Antibody variants against a Chryseotalea sanaruensis T9SS domain

The target is the T9SS C-terminal target domain-containing protein from Chryseotalea sanaruensis, possibly a single domain of it.

Target sequence: MTNARSLQITPDCDQFNVKVTVDQNNKVVLEVTGLKGKQLLHLVGNKGFAKQNISEEELNNLGKGSYVLIVIDQKGSENFCQKHVDFTIN

Starting Fv, numbered sequentially along each chain: VH: EVQLVQSGAEVKKPGESLKISCKGSGYTFTNYYIGWVRQMPGKGLEWMGIIYPGNSKTRYSPSFQGQVTISADKSISTAYLQWSSLKASDTAMYYCARTQPGSPALAFWGQGTLVTVSS VL: DIVMTQSPDSLAVSLGERATINCKSSQSHLDDPNGEYLLAWYQQKPGQPPKLLIYWASTRASGVPDRFSGSGSGTDFTLTISSLQAEDVAVYYCQQVGVDDRTFGQGTKVEIK

Here is the predicted structure of the unmutated complex.
């Protein structure tokens, strides 16, 4: 039997990749590969703005500004991967 | 176990350069921000800046923009804070910290590096 | 630029009594109906690095005792210690966290009365 904690830190996260594209109409496209568990999205903006569990639809209703999207592959309560992706709405 | 181990205390003179380090272990170094926080003697906490080692992108507090350089070497799981020319007012404790999973709040802190700058 | 103002600057509380620390942000997202705040609270004991207590304004970090709770929204936030213990003597800091505005409050020193 393998220890689940050792697996969550290293091998599973190497295949988890995230890309965010913002087109000329400020449409935000999120591409996630290697997702093995539940996808969670948290958004952080400027001036204290933040939103937990933001939906992909909500990403297309953002005001102008700089943002960081935290994309999480949650495979268990202590087994997850995450990536941070910066983007800007002009 | 997540650990951040910082380089040892420094005694420097004004005008000297300095690079202090913060080595992370027990987690995937490239997946979390590392922040740097200054605490001057007897004073509160001041955020200095952050780095995402996965792409080396940095953000600085306006008070520290141009005053320090934050960098990381992901091959050795180490973040750095660096001055090209120290001032006496740089005398402080400097902490590195890693973010909380799912949040940019600072959950795991190094032990601190005391930097003393005096003539 | 966001300024985080804590009150009081220092607080003396008898063992077992409630301690209340306030944190006020100079700016609000009241014009954004979907906005939330990533507000964090930290404890710093003498000679130690800070320790995260609360994030997302009210979420307790792992291993933090139930007597610590966070509340508030908009510009006004509160850290409450429901029954002060001897080991709670420390300085407490709030922090409003954004992409470029991660300012700490000035700190509140909590002592036993």
């Amino acid at each position: 039997m393998t220890n689940a904690r050792s697996l969550q830190i290293t091998p599973d996260c190497d295949q988890f990749n995230v890309k965010v594209t913002v087109d000329q109409n400020n449409k935000v496209v999120l591409e996630v590969t290697g997702l093995k568990g539940k996808q969670l999205l948290h958004l952080v903006g400027n001036k204290g703005f933040a939103k937990q569990n933001i939906s992909e639809e909500e990403l297309n209703n953002l005001g102008k500004g700089s943002y960081v999207l935290i994309v999480i592959d949650q495979k268990g309560s202590e087994n997850f991967c995450q990536k941070h992706v910066d983007f800007t709405i002009n | 176990e997540v650990q951040l181990v910082q380089s040892g205390a420094e005694v420097k003179k004004p005008g000297e350069s300095l690079k202090i380090s913060c080595k992370g272990s027990g987690y995937t170094f490239t997946n979390y921000y590392i922040g740097w926080v200054r605490q001057m003697p007897g004073k509160g906490l001041e955020w200095m800046g952050i780095i995402y080692p996965g792409n080396s992108k940095t953000r600085y507090s306006p008070s520290f923009q141009g005053q320090v350089t934050i960098s990381a070497d992901k091959s050795i799981s180490t973040a750095y804070l660096q001055w090209s020319s120290l001032k006496a007012s740089d005398t402080a404790m400097y902490y590195c910290a890693r973010t909380q999973p799912g949040s940019p709040a600072l959950a795991f802190w190094g032990q601190g590096t005391l930097v003393t700058v005096s003539s | 630029d966001i300024v985080m103002t804590q009150s009081p600057d220092s607080l003396a509380v008898s063992l077992g009594e409630r301690a209340t620390i306030n944190c006020k942000s100079s700016q609000s997202h009241l014009d954004d109906p979907n906005g939330e705040y990533l507000l964090a609270w930290y404890q710093q004991k003498p000679g130690q690095p800070p320790k995260l207590l609360i994030y997302w304004a009210s979420t307790r970090a792992s291993g933090v005792p139930d007597r610590f709770s966070g509340s508030g929204s908009g510009t006004d936030f509160t850290l409450t210690i429901s029954s002060l213990q001897a080991e709670d003597v420390a300085v407490y800091y709030c922090q409003q966290v954004g992409v470029d505005d991660r300012t700490f409050g000035q700190g509140t020193k909590v002592e036993i009365k």

All structures and binding effects here are inferred by computation, not observed.

The first design makes four changes: VH Tyr32Phe and Gly54Arg, and VL His29Tyr and Leu38Ala. VH Tyr32 rests on target Gln82, while Gly54 has no steady partner. VL His29 hydrogen-bonds to the backbone of target residues 47 to 49, and Leu38 touches target Ala50. Predicted binding improves, and this design becomes the parent. Phe32 reaches target Phe80 as well as Gln82, Arg54 lies against target Lys83 despite their like charges, Tyr29 covers target Gly48 and Phe49, and Ala38 only grazes Ala50. Extra aromatic contact may help, but no single change can be credited.

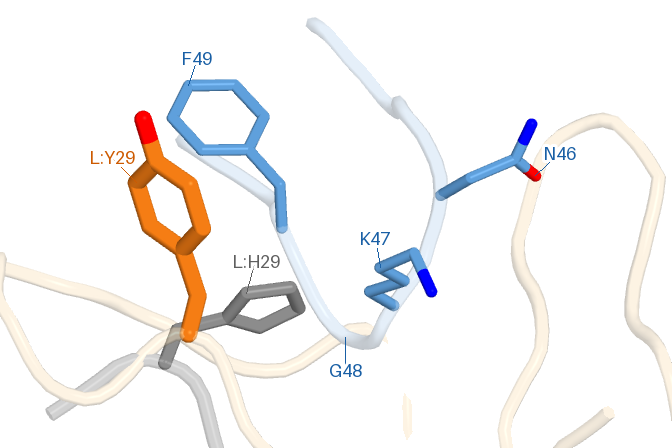
VL His29Tyr near target Asn46, Lys47, Gly48 and Phe49, with the old side chain gray, the new one orange and the target blue. Only one of the repeated predictions is pictured each time, with dashes for its possible hydrogen bonds; some don't hold up in repeat predictions, and the text doesn't count them.

VH Pro101Asp replaces a CDR-H3 proline that lies against target Phe80. Should it be made, recognition of the target is expected to improve, so it is carried forward. Asp101 still touches Phe80 and gains no partner. The contacts do not explain the benefit, though removing proline may let the loop settle more comfortably.

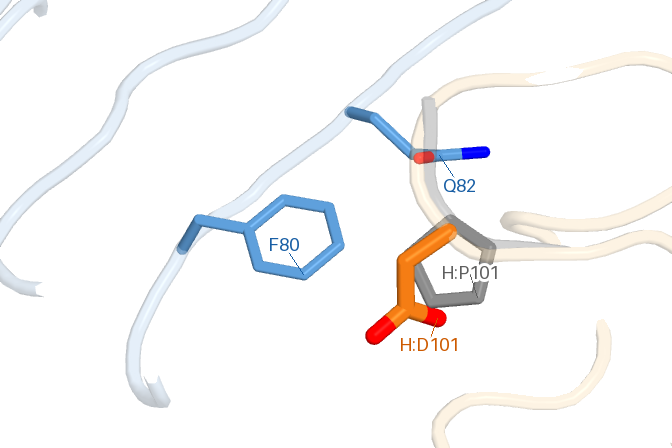
VH Pro101Asp near target Phe80 and Gln82.

VL Ser28Asp and Asp31Ala alter CDR-L1, where Ser28 brushes target Lys47 and Asp31 has no stable contact. With these changes, modelled binding weakens, and the parent stays. Neither new residue engages the target, so Asp28 forms no salt bridge with Lys47. An indirect effect on loop shape is possible.

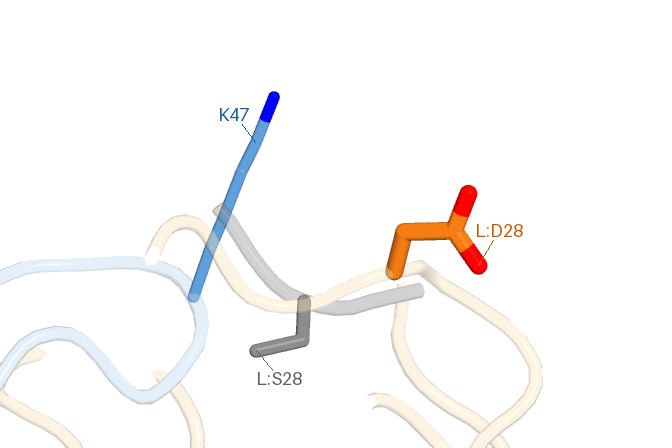
VL Ser28Asp near target Lys47.

Next come VH Tyr33Pro and VL Asp100Trp. Tyr33 rests on target His84, and Asp100 lightly touches target Asn46 and Ser66. The complex is predicted to be far looser than the parent's, and both are dropped. Pro33 still meets His84 and Trp100 reaches target Ser66 and Asp86, but VH Tyr52 and VL Glu36 lose hydrogen bonds to the target backbone. Proline's rigidity or tryptophan's bulk could be disturbing the fit.

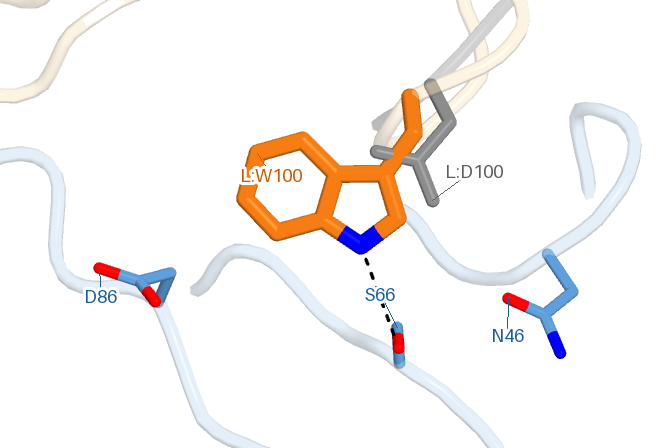
VL Asp100Trp near target Asn46, Ser66 and Asp86.

VH Gly102Asn adds a side chain where the CDR-H3 backbone hydrogen-bonds to target Gln82. The computed verdict is strongly detrimental, so glycine stays. Asn102 instead bonds to target His42 and touches Ile72, while VH Asp101 takes over bonding to Gln82. VL Trp56 loses target Val44. The loop probably needs glycine's small size or backbone freedom, and new hydrogen bonds do not compensate.

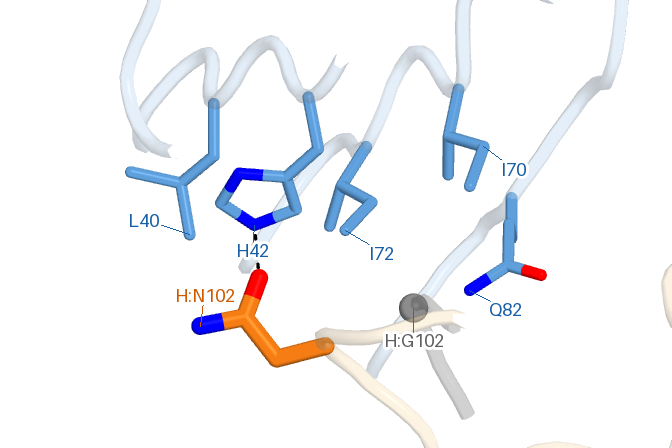
VH Gly102Asn near target Leu40, His42, Ile70, Ile72 and Gln82.

VH Tyr52Trp enlarges a CDR-H2 residue that lies against target His84 and hydrogen-bonds to its backbone. In the prediction, this variant ranks far below the parent and is discarded. Trp52 keeps the packing but loses the bond. The larger ring, lacking tyrosine's hydroxyl, may fit poorly here.

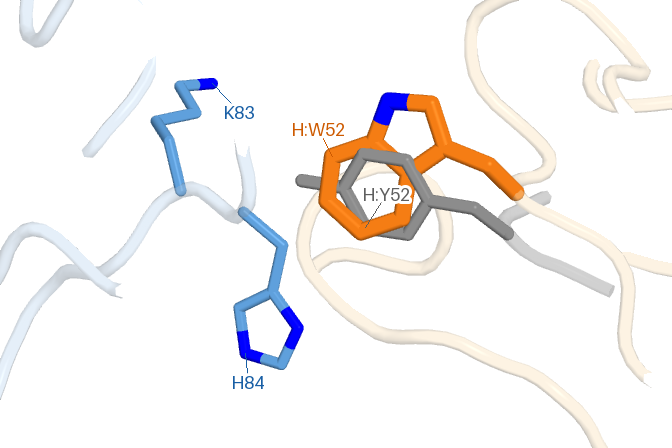
VH Tyr52Trp near target Lys83 and His84.

VH Tyr52Asn replaces the same ring on target His84 with a small polar group. Binding-wise, the variant is predicted to be impaired, and tyrosine stays. Asn52 leaves His84 and hydrogen-bonds to target Asp86. That exchange appears unfavorable, although the contacts alone do not settle why.

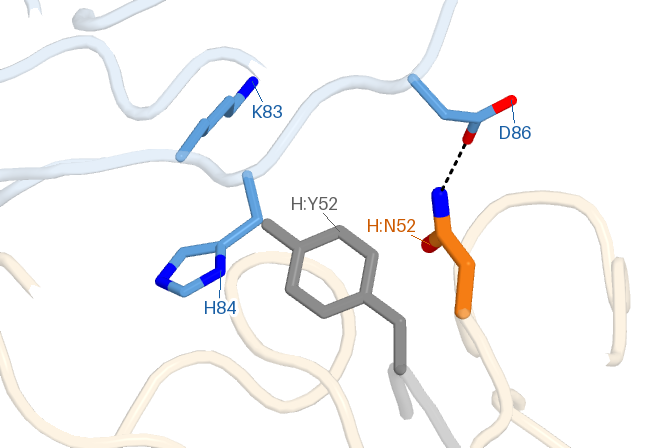
VH Tyr52Asn near target Lys83, His84 and Asp86.

VH Arg54Thr is paired with VL Trp56Lys. Arg54 lies beside target Lys83, while Trp56 in CDR-L2 covers target His42, Val44, Ala50 and Gln52 and hydrogen-bonds to the last. Should both be made, recognition is expected to deteriorate sharply, so the parent stands. The model finds no reliable binding arrangement, leaving no contacts to interpret. Trading a broad ring for a flexible, charged chain is a plausible cause, but it is not isolated.

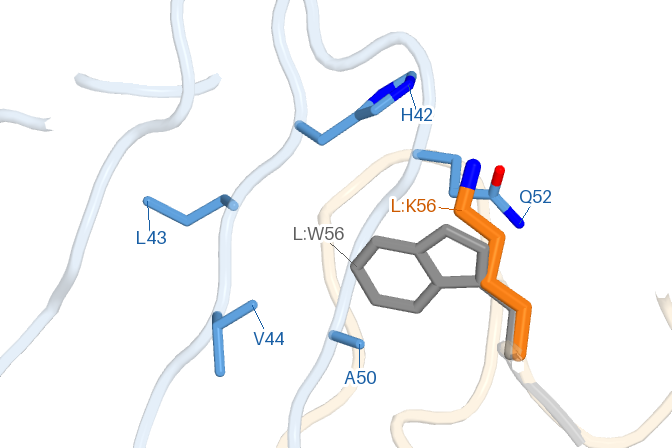
VL Trp56Lys, overlaid on the earlier design's pose, near target His42, Leu43, Val44, Ala50 and Gln52.

VH Thr28Gly and Pro104Leu change a residue that skims target Thr10 and one that sits on target Val44. With these changes, predicted binding improves, giving a new parent. Gly28 remains marginal, while Leu104 spreads across target Val44, Val68 and Ile70. Leucine suits this hydrophobic patch on the target's strands and is the likelier contributor, though it is not tested alone.

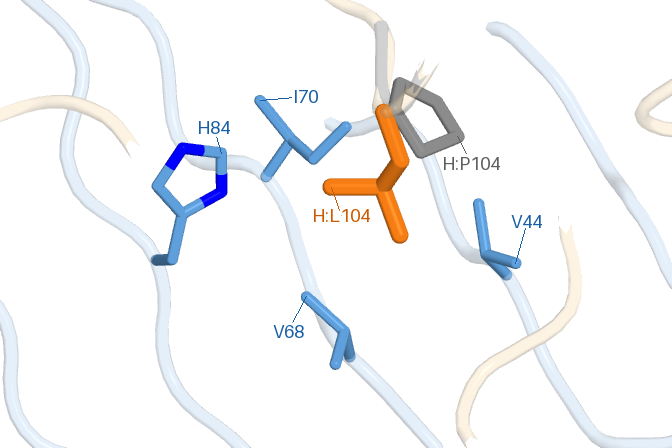
VH Pro104Leu near target Val44, Val68, Ile70 and His84.

VH Arg59Leu replaces an arginine that forms a salt bridge with target Asp86. The modelled complex is about as tight as the parent's, and the change is not kept. Leu59 makes no lasting contact. The bridge may be dispensable because VH Lys57 also pairs with Asp86.

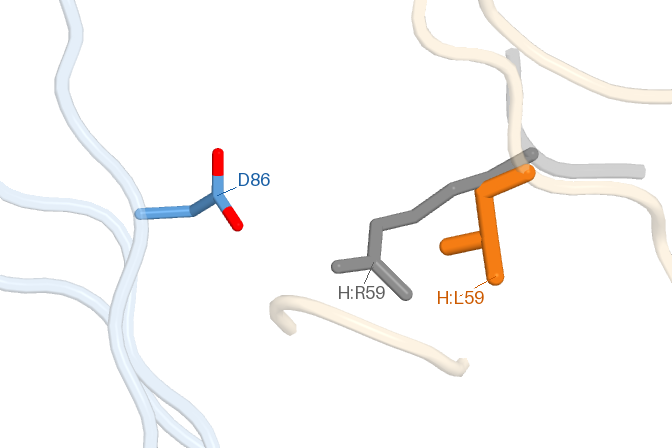
VH Arg59Leu near target Asp86.

VL Ala38Thr alters a residue that, in the current parent, touches target Gly48 and shares a backbone hydrogen bond with it. The computed verdict is inconsequential, and alanine stays. Thr38 meets target Ala50 instead, and VL Glu36 gains a backbone bond there, while VL Gln27 loses target Lys47 and VH Leu104 loses Ile70. Gains and losses seem to cancel.

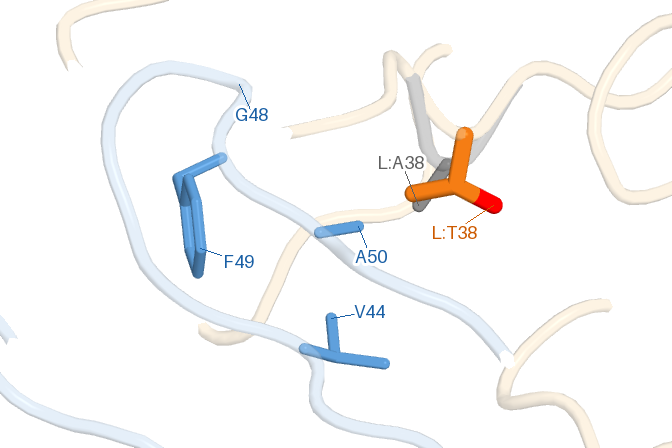
VL Ala38Thr near target Val44, Gly48, Phe49 and Ala50.

The next design combines VH Arg54Gln with VL Trp56Arg, Gln96Tyr and Asp101Glu. Arg54 touches target Lys83, and Trp56 covers target His42, Val44, Ala50 and Gln52. Gln96 lies on target Lys47 and Gly48, and Asp101 grazes Lys47. The variant is predicted to rank below the parent and is set aside. Tyr96 adds hydrogen bonds to the target backbone, but Gln54 and Glu101 make little or no contact, and Arg56 gives up His42 and Val44. Losing the tryptophan is again a suspect, with other changes clouding the comparison.

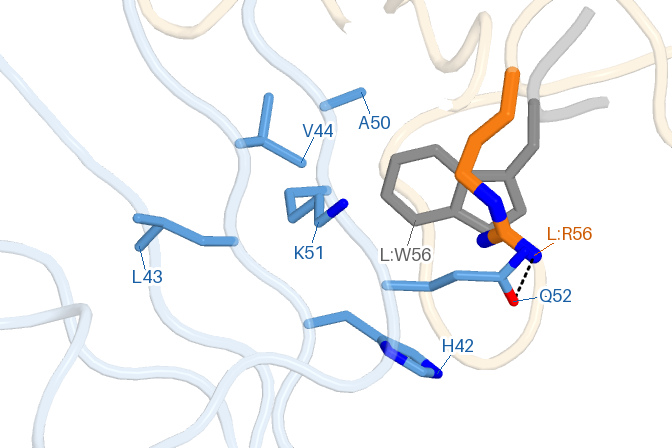
VL Trp56Arg near target His42, Leu43, Val44, Ala50, Lys51 and Gln52.

VH Tyr52Pro comes with VL Gly98Ser. Tyr52 holds target His84, and Gly98 skims target Val44, Gly45 and Gly48. Binding-wise, the prediction is essentially unchanged, and the parent remains. Both new residues touch the target only lightly, and VH Lys57 loses its salt bridge. However, VH Asn31 and Phe32 now engage His84, which may compensate. Tyr52 is therefore not indispensable in every setting.

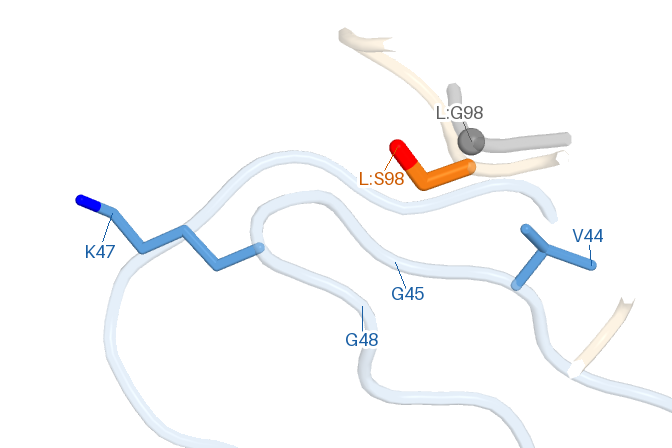
VL Gly98Ser near target Val44, Gly45, Lys47 and Gly48.

VH Asn31Tyr is combined with Arg54Gly. Asn31 brushes target Cys13 and residues 82 to 84, and Arg54 rests on target Lys83. Should both be made, recognition is expected to continue much as before, and neither is adopted. Gly54 loses contact, while Tyr31 lies against Cys13 and Lys83 and bonds to target Gln82 through its backbone. Either tyrosine makes up for the arginine, or the arginine contributes little.

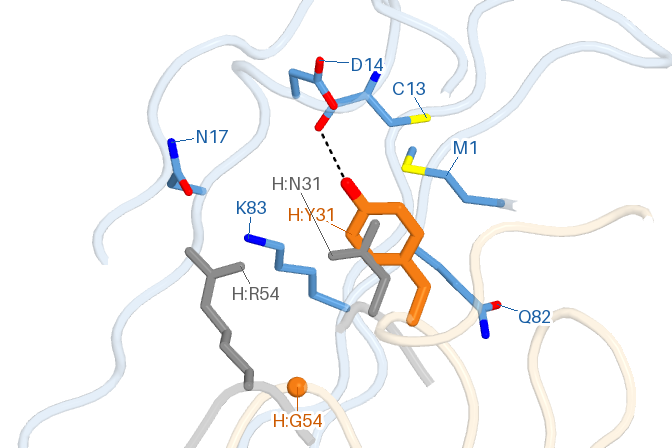
VH Asn31Tyr and Arg54Gly near target Met1, Cys13, Asp14, Asn17, Gln82 and Lys83.

VH Tyr33Lys and Leu104Phe change residues lying on target His84 and on the Val44, Val68 and Ile70 patch, respectively. With these changes, modelled binding holds steady, so the parent is kept. Lys33 still touches His84, and Phe104 covers the patch and also reaches His84. The patch seems to accept a larger hydrophobic group, though opposing effects could be hidden.

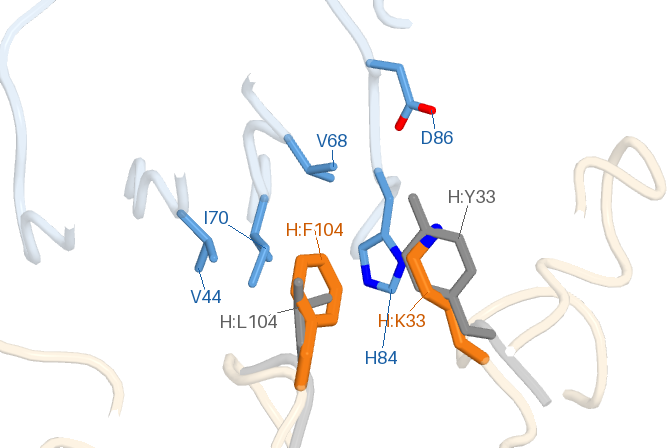
VH Leu104Phe and Tyr33Lys near target Val44, Val68, Ile70, His84 and Asp86.

The best design carries VH Thr28Gly, Tyr32Phe, Gly54Arg, Pro101Asp and Pro104Leu with VL His29Tyr and Leu38Ala. It is predicted to bind far better than the start, with a confidently modelled interface.

Final sequence: VH: EVQLVQSGAEVKKPGESLKISCKGSGYGFTNFYIGWVRQMPGKGLEWMGIIYPRNSKTRYSPSFQGQVTISADKSISTAYLQWSSLKASDTAMYYCARTQDGSLALAFWGQGTLVTVSS VL: DIVMTQSPDSLAVSLGERATINCKSSQSYLDDPNGEYALAWYQQKPGQPPKLLIYWASTRASGVPDRFSGSGSGTDFTLTISSLQAEDVAVYYCQQVGVDDRTFGQGTKVEIK

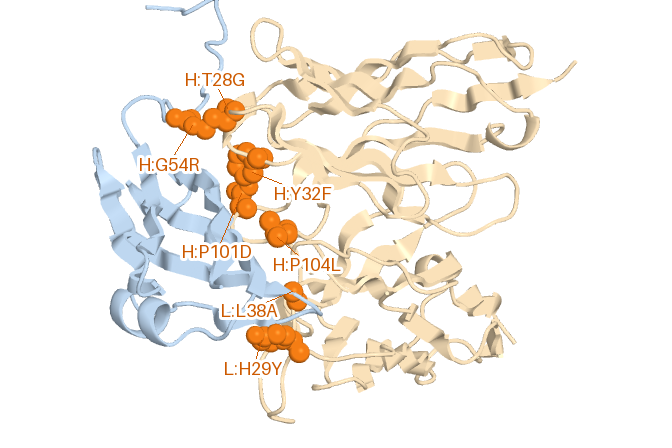
The final complex, with the target pale blue, the binder pale orange and side chains that differ from the start as orange spheres.

The predictions favor a binder that covers the target's hydrophobic strand surface and holds the exposed backbone on either side. Target Val44, Val68 and Ile70 suit a sizeable nonpolar residue such as leucine at VH 104, with VL Val99 alongside. Nearby, the predictions prefer aspartate to proline at VH 101 and glycine to asparagine at VH 102. Target His84 is well served by VH Tyr52, and the stretch from Lys47 to Gln52 by VL Tyr29, Glu36, Ala38 and Trp56, although their individual contributions are not separated.

The charged contacts of VH 54, 57 and 59 look more negotiable. The predictions argue against tryptophan or asparagine at VH 52, a side chain at VH 102 and, less certainly, a positive residue replacing VL Trp56 or the pairing of VH Pro33 with VL Trp100.